# Nanobody mutants against an Acuticoccus serine/threonine protein phosphatase

Target phosphatase: MNADLPEGVRVYAIGDVHGCAKMLDRLLALIDEDLAADPATSVVEVFLGDYVDRGPDCAAVLKRVGEEVPGRERVRLMGNHEQAMIAALADGTMMSRWLAFGGDATLRSYGIEPNDWKHDPQALQPIVQSVLPRRDLELLTRLAYSHRIGGVIFVHAGIRPGVPLEEQSSSDMIWIREEFLTHSGPFPAFVVHGHTPVDAPEVTPWRANVDTGAVYGGALTAIVLEAGRRHRFLSVPHG

Starting nanobody (both chains numbered sequentially): QVQLQESGGGLVQAGGSLRLSCAASGNISDGDPMGWYRQAPGKEREFVAAIDYYGYTNYADSVKGRFTISRDNAKNTVYLQMNSLKPEDTAVYYCASLFTDYWGQGTQVTVSS

The predicted pose of the binder on its target:
């Protein structure tokens, strides 16, 4: 498909990372190589959410996502896993639920063993706040629920059919699955999303899913969008 | 609105097995992760196991290797297979949706020595 983007803008949108820091490094290197071989006037990297939980090095992923790269705009979206983490940091009664959802892997990546607190997981709240680098805590406060470039909207999960973009709920944008995925369109914009893992990246006339299940043994995938060109994928295999 | 209904609790001898079921009626928000928690008399409620829509599982250390959580998305039902039961597993077991905060009424599991 040919994306409805401003002339001269190239977008790389990166699917769910879930702590797969080595795969993210390799994918970012592929993006560098793509730009070196075929430069673009304006470059936007969109991180679609779900940087943390389940995978081996969530701390390294947050650090990489938070870094600025000269000559590139970086957009960092909220995933449902980041929202669960933020909720647990704000309210210790949510800590047990976040840990059950994969937050235990996130804490281990920061050198915190959640099992040491199995009888009082709420006590982890102030500990996590003191251990996490300020840059990571600040990054979590700046995550957006969606981002629009021309006729394309970037969102972690999707949008609710039949609802105008300005009326979309934040909960739907990070949690929706079946109602969005099974809808044949139209949508008010072309939707680039992750959240629901697929074996290979999917493109329909109305949406692209780039969550190829990196943490589950699949690839880590970026979609490449540019006005006047067909979409492309960059992928790195699990490992 | 969502209702969670547990079943399968009861009395069992140590070393025995039970299988708990949690049937959800209504619309669980788009694969919200489901979990089992338990509360023994005089203790606080504690995490047992969780499963997401795509089969990612997490277990408390005290039950790893003995308990298995599974999910049938078509039936909107979550199961907890409990093997090698110990008297310390005695509790009321609750099914919950982790992020939409629905809870079942609980089912009693009693493990005799």
């Amino acid at each position: 498909m040919n994306a409805d983007l401003p002339e001269g803008v190239r977008v790389y949108a990166i699917g769910d990372v879930h702590g797969c820091a080595k795969m993210l490094d390799r994918l970012l290197a592929l993006i560098d190589e793509d730009l070196a071989a075929d430069p673009a006037t304006s470059v936007v990297e969109v991180f679609l959410g779900d940087y943390v939980d389940r995978g081996p090095d969530c701390a390294a992923v947050l650090k990489r996502v938070g870094e600025e790269v000269p000559g590139r705009e970086r957009v960092r979206l909220m995933g449902n896993h980041e929202q669960a983490m933020i909720a647990a940091l704000a309210d210790g009664t949510m800590m047990s639920r976040w840990l059950a959802f994969g937050g235990d892997a996130t804490l281990r990546s920061y050198g915190i063993e959640p099992n040491d607190w199995k009888h009082d997981p709420q006590a982890l709240q102030p500990i996590v706040q003191s251990v996490l680098p300020r840059r990571d805590l600040e990054l979590l406060t700046r995550l957006a629920y969606s981002h629009r470039i021309g006729g394309v909207i970037f969102v972690h999960a999707g949008i609710r059919p039949g609802v105008p973009l300005e009326e979309q709920s934040s909960s739907d944008m990070i949690w929706i699955r079946e109602e969005f995925l099974t809808h044949s369109g139209p949508f008010p914009a072309f939707v680039v999303h992750g959240h629901t893992p697929v074996d290979a990246p999917e493109v329909t006339p109305w949406r692209a899913n780039v969550d190829t299940g990196a943490v589950y043994g699949g690839a880590l995938t970026a979609i490449v969008l540019e006005a006047g060109r067909r979409h492309r994928f960059l992928s790195v295999p699990h490992g | 609105q969502v209702q969670l209904q547990e079943s399968g609790g009861g009395l069992v001898q140590a070393g025995g097995s039970l299988r708990l079921s949690c049937a959800a009626s209504g619309n669980i928000s788009d694969g919200d992760p489901m979990g089992w928690y338990r509360q023994a008399p005089g203790k606080e409620r504690e995490f047992v196991a969780a499963i997401d829509y795509y089969g990612y599982t997490n277990y408390a250390d005290s039950v790893k290797g003995r308990f298995t959580i599974s999910r049938d998305n078509a039936k909107n039902t979550v199961y907890l297979q409990m093997n090698s039961l110990k008297p310390e597993d005695t509790a009321v077991y609750y099914c919950a949706s982790l992020f939409t905060d629905y809870w079942g009424q609980g089912t009693q599991v009693t493990v005799s020595s």

All structures and shifts in binding described here are computed predictions, not measurements.

## Asp30Arg + Asn58Gly

Binder Asp30 in CDR1 rests against target Arg177, while binder Asn58 in CDR2 hydrogen-bonds to the target's Asp104 and the backbone of Leu99 and Ala100. What does Asp30Arg + Asn58Gly do?

Result: The mutant is a far poorer predicted binder than the starting design, which stays the current lead. It cannot be placed reliably on the target. Lost hydrogen bonds or repulsion between arginines could be responsible.

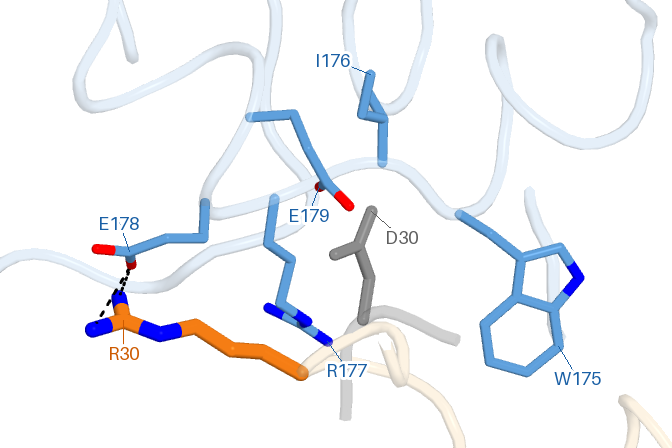
Asp30Arg near target Trp175, Arg177 and Glu178, with the old side chain gray, the new one orange and target residues blue. These views use one predicted model apiece and draw its polar contacts as dashes; the text goes by what most predictions agree on, which may be fewer bonds.

## Tyr56Trp

Binder Tyr56 in CDR2 lies against target Arg54 and Gly102. How does Tyr56Trp fare?

Result: It is a far better predicted binder and becomes the current lead. Tryptophan keeps both contacts and adds target Phe101 and Tyr216, probably because its broader ring spans more of this surface.

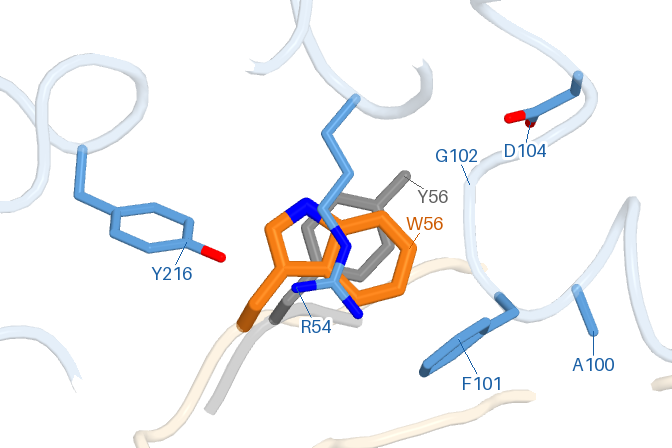
Tyr56Trp beside target Arg54, Phe101, Gly102 and Tyr216.

## Leu98Trp

In the current lead, binder Leu98 in CDR3 touches target Ala100. What follows from Leu98Trp?

Result: This gives a much poorer predicted binder. Tryptophan touches target Arg97 and Ala100, and its backbone hydrogen-bonds to Arg97, but the nanobody shifts. Contacts form with target Trp175 and Arg177, while binder Phe47 leaves target Ala100 and binder Trp56 leaves target Arg54 and Gly102. The added bulk seems to unseat useful packing elsewhere.

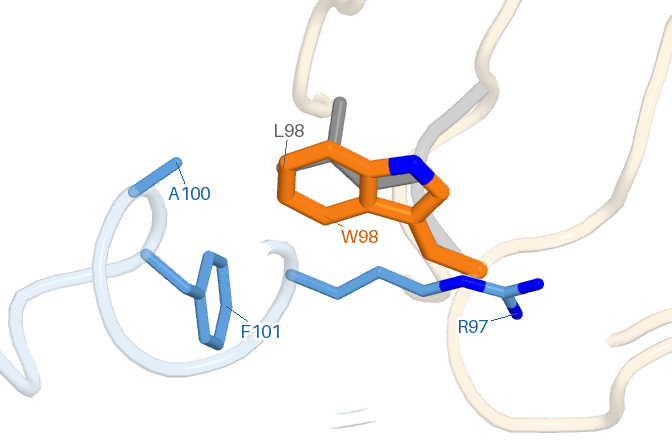
Leu98Trp with target Arg97, Ala100 and Phe101.

## Asp30Gln

Binder Asp30 now touches target Glu178 and hydrogen-bonds to its backbone. Does Asp30Gln matter?

Result: Predicted binding is about the same, and the change is not kept. Glutamine still touches target Glu178 without the hydrogen bond, suggesting that bond contributes little.

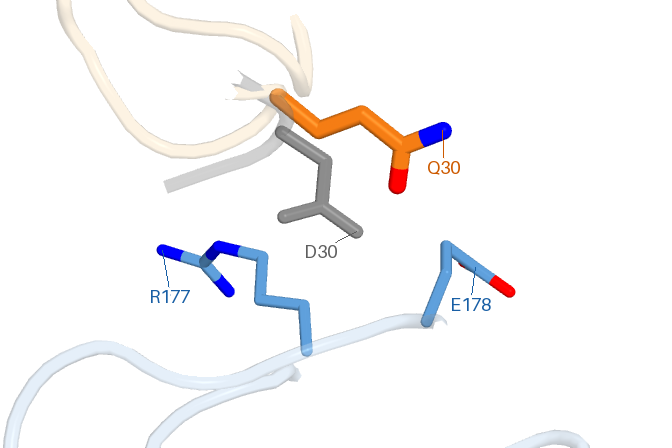
Asp30Gln next to target Arg177 and Glu178.

## Asn58Thr

Binder Asn58 hydrogen-bonds to target Leu99, Ala100 and Asp104. What happens with Asn58Thr?

Result: The mutant is a far poorer predicted binder. Threonine touches target Ala100 and bonds to its backbone, but loses the other partners, and binder Trp56 parts from target Phe101 and Gly102. A short, branched side chain probably cannot bridge the groups that the amide reaches.

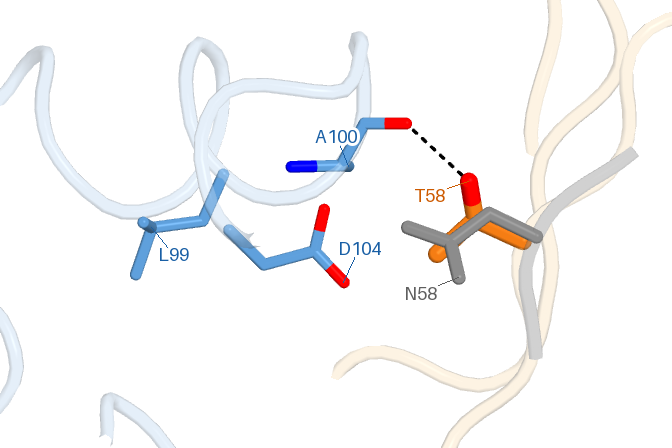
Asn58Thr with target Leu99, Ala100 and Asp104.

## Asp32Leu + Leu98Tyr

Binder Asp32 in CDR1 only grazes target Trp175, and binder Leu98 meets target Ala100. How does Asp32Leu + Leu98Tyr compare?

Result: It is a poorer predicted binder than the current lead. Binder Leu32 finds no lasting partner, while the tyrosine lies against target Arg97, Phe101 and Trp175. These contacts do not explain the decline, and neither change can be singled out.

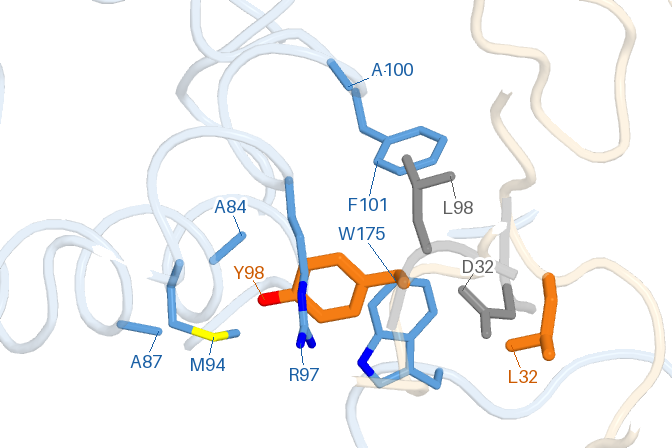
Asp32Leu + Leu98Tyr with target Arg97, Ala100, Phe101 and Trp175.

## Trp56Leu

Binder Trp56 covers target Arg54, Phe101, Gly102 and Tyr216. What is the effect of Trp56Leu?

Result: A much poorer predicted binder emerges, with no dependable position on the target. Hydrophobicity alone appears insufficient without a broad, flat ring.

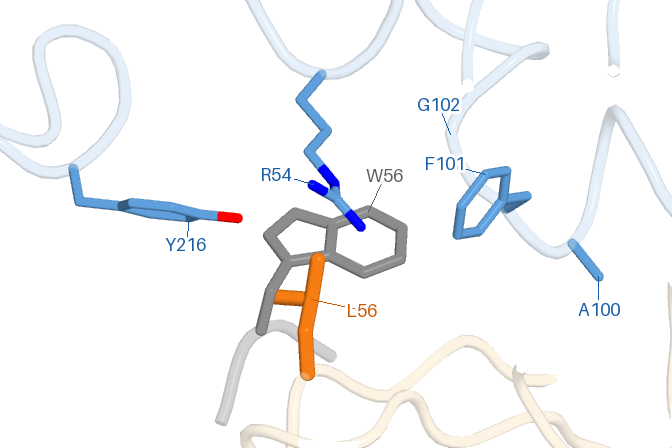
Trp56Leu amid target Arg54, Phe101, Gly102 and Tyr216.

## Tyr54Gly

Binder Tyr54 in CDR2 leans on target Arg177, Thr196 and Pro197. What comes of Tyr54Gly?

Result: Predicted binding is essentially unchanged, and the current lead stands. Glycine makes no stable contact, and binder Asn58 loses its bond to target Asp104. Binder Tyr53, however, now meets target Arg177 and Glu178, which may compensate.

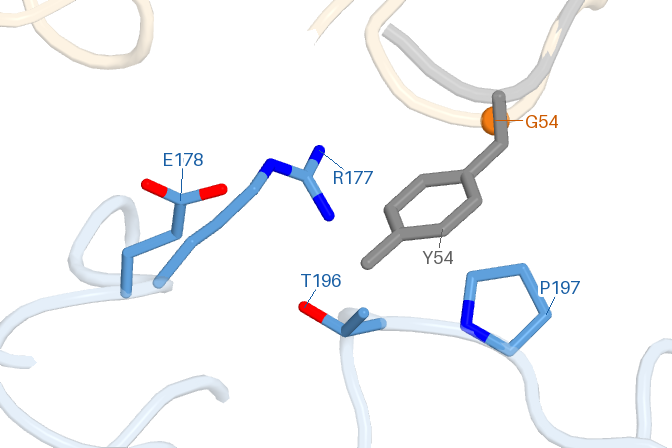
Tyr54Gly near target Arg177, Glu178, Thr196 and Pro197.

## Gly31Leu

Binder Gly31 in CDR1 just brushes target Trp175 and Arg177. What does Gly31Leu do?

Result: The mutant is a comparable predicted binder and is not carried forward. Leucine has no consistent partner, so it probably lies outside the interface. Target Arg177 gains a salt bridge to binder Asp32 and a contact with binder Tyr53, without evident benefit.

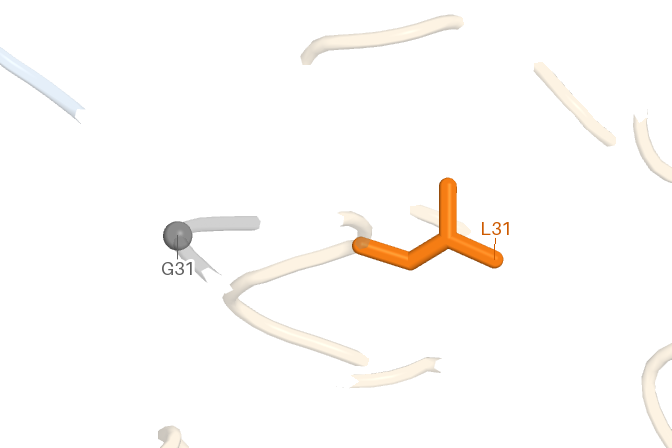
Gly31Leu, with the old binder overlaid on the new pose and no target residue close enough to draw.

## Trp56Ser

Trp56Ser puts a small polar group where the binder's ring meets target Arg54, Phe101, Gly102 and Tyr216. How does it fare?

Result: This is a far poorer predicted binder, and its placement is uncertain. Serine is presumably too small to cover the patch.

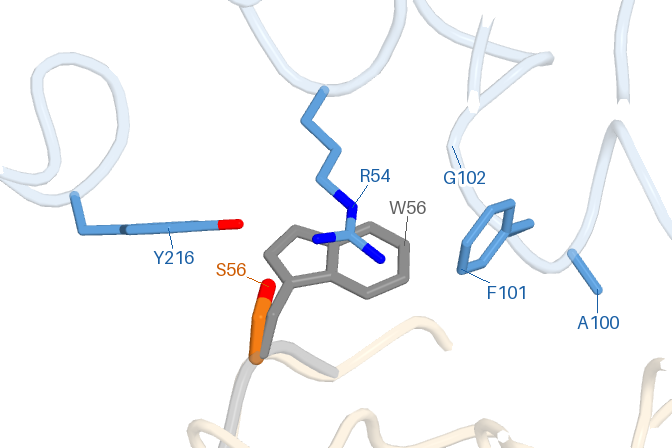
Trp56Ser overlaid on the earlier pose, with target Arg54, Phe101, Gly102 and Tyr216.

## Trp56Gln + Leu98Glu

Binder Trp56 occupies that same patch, and binder Leu98 contacts target Ala100. What about Trp56Gln + Leu98Glu?

Result: The pair yields a poorer predicted binder. Glutamine holds no steady contact, while the glutamate's backbone hydrogen-bonds to target Arg97. The nanobody shifts, gaining contacts with target Trp175 and Arg97 but losing others with Ala100 and Thr196. Removing the ring is a plausible cause, though the two effects are not separated.

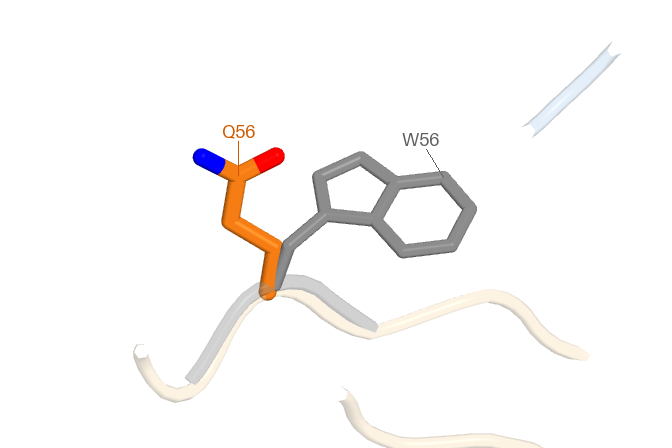
Trp56Gln, with the old binder overlaid on the new pose and no target residue within drawing range.

## Trp56Glu + Phe99Tyr

Binder Trp56 sits by target Arg54, Phe101, Gly102 and Tyr216, and binder Phe99 in CDR3 nestles among target Ala84, Arg97, Phe101 and Trp175. What happens with Trp56Glu + Phe99Tyr?

Result: It is a much poorer predicted binder with no reliable pose. Losing tryptophan could be enough to explain this, so the effect of the added hydroxyl is unknown.

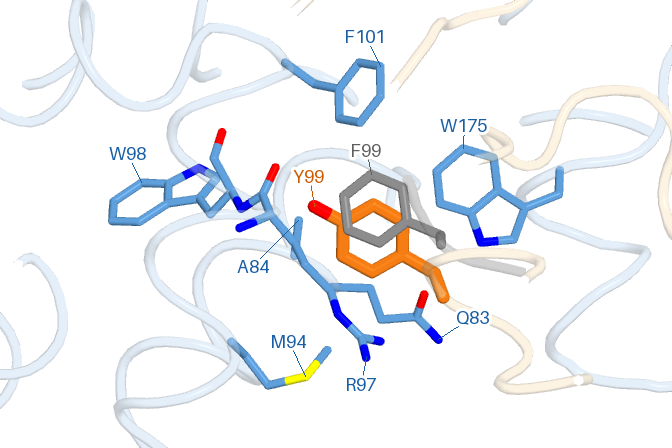
Phe99Tyr among target Ala84, Met94, Arg97, Phe101 and Trp175.

## Tyr54Phe + Leu98Phe

Binder Tyr54 touches target Arg177, Thr196 and Pro197, and binder Leu98 touches target Ala100. How does Tyr54Phe + Leu98Phe compare?

Result: The mutant is a far poorer predicted binder. Binder Phe54 keeps target Arg177 and Pro197, while binder Phe98 keeps target Ala100 and bonds through its backbone to target Arg97. Such small differences do not explain the drop, although it echoes the other mutants with an aromatic ring at binder position 98.

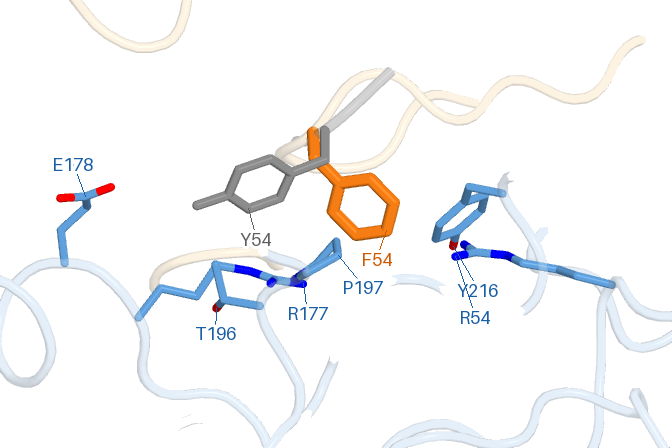
Tyr54Phe beside target Arg177, Thr196 and Pro197.

## Tyr54Gly + Asn58Ile

Binder Tyr54 rests on target Arg177, Thr196 and Pro197, and binder Asn58 bonds to target Leu99, Ala100 and Asp104. What follows from Tyr54Gly + Asn58Ile?

Result: A far poorer predicted binder results, and it cannot be positioned with confidence. Since Tyr54Gly alone is tolerated, the likely cause is isoleucine, whose side chain cannot form hydrogen bonds.

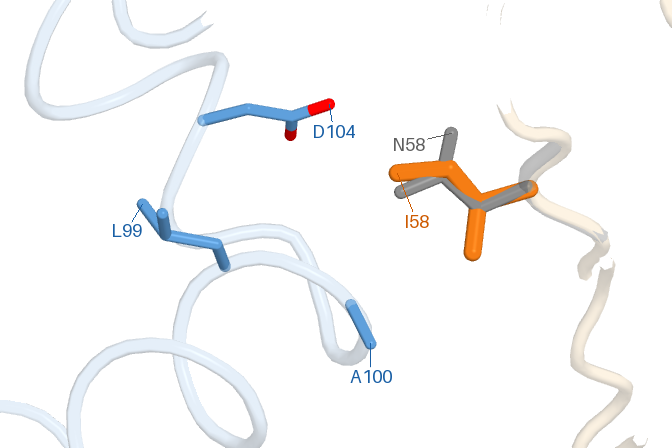
Asn58Ile overlaid on the earlier pose, with target Leu99, Ala100 and Asp104.

## Asp32Glu + Tyr54Asp

Binder Asp32 skims target Trp175, and binder Tyr54 contacts target Arg177, Thr196 and Pro197. What does Asp32Glu + Tyr54Asp do?

Result: It is a better predicted binder and becomes the current lead. Binder Glu32 has no lasting contact, while binder Asp54 touches target Pro197 and Tyr216 and hydrogen-bonds to the latter. New packing joins binder Asp52, Tyr53 and Trp56 to target Arg54, Arg177 and Ala100, respectively. The new bond and a closer CDR2 fit may explain the gain, but neither change is tested alone.

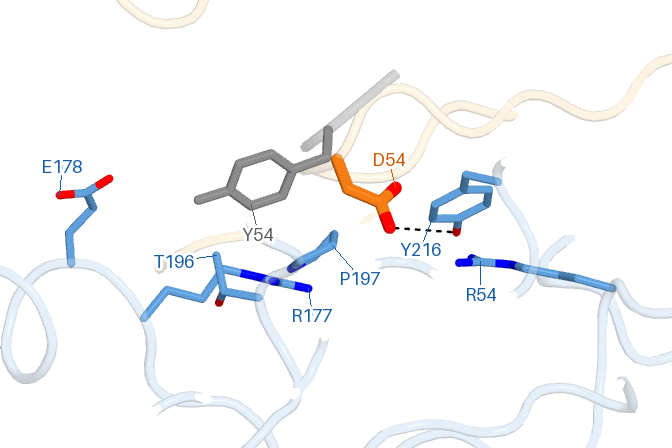
Tyr54Asp near target Arg54, Arg177, Pro197 and Tyr216.

## What does this target want from a binder?

The best design carries Asp32Glu + Tyr54Asp + Tyr56Trp. It is a far better predicted binder than the start, with a confidently modelled interface.

Final nanobody: QVQLQESGGGLVQAGGSLRLSCAASGNISDGEPMGWYRQAPGKEREFVAAIDYDGWTNYADSVKGRFTISRDNAKNTVYLQMNSLKPEDTAVYYCASLFTDYWGQGTQVTVSS

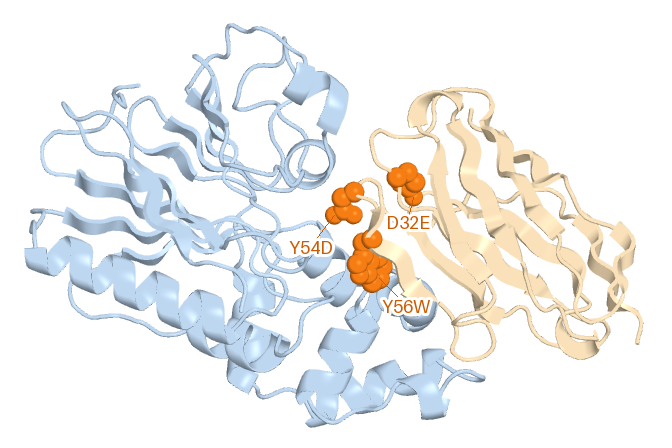
The final complex, with the target pale blue, the binder pale orange and side chains that differ from the start as orange spheres.

The predictions favor two CDR2 anchors. One is tryptophan at binder position 56, spread across target Arg54, Ala100, Phe101, Gly102 and Tyr216. The other is asparagine at 58, hydrogen-bonding to the target's Asp104 and the backbone of Leu99 and Ala100. Binder position 54 needs no ring, and aspartate there is favored together with Glu32.

Around these anchors, binder Pro33 and Phe99 offer nonpolar surfaces to target Phe101 and Trp175, and binder Phe47 and Ala50 cover target Ala100. Binder Asp52 and Asp101 form salt bridges with target Arg54 and Arg97, respectively. None of these is changed alone, so their value is inferred from the modelled structure.

The predictions disfavor smaller, nonaromatic residues at binder position 56, loss of the amide at 58 and aromatic bulk in place of Leu98. The single changes at binder positions 30 and 31 make little difference, and extra contacts seem to help only when the existing anchors stay seated.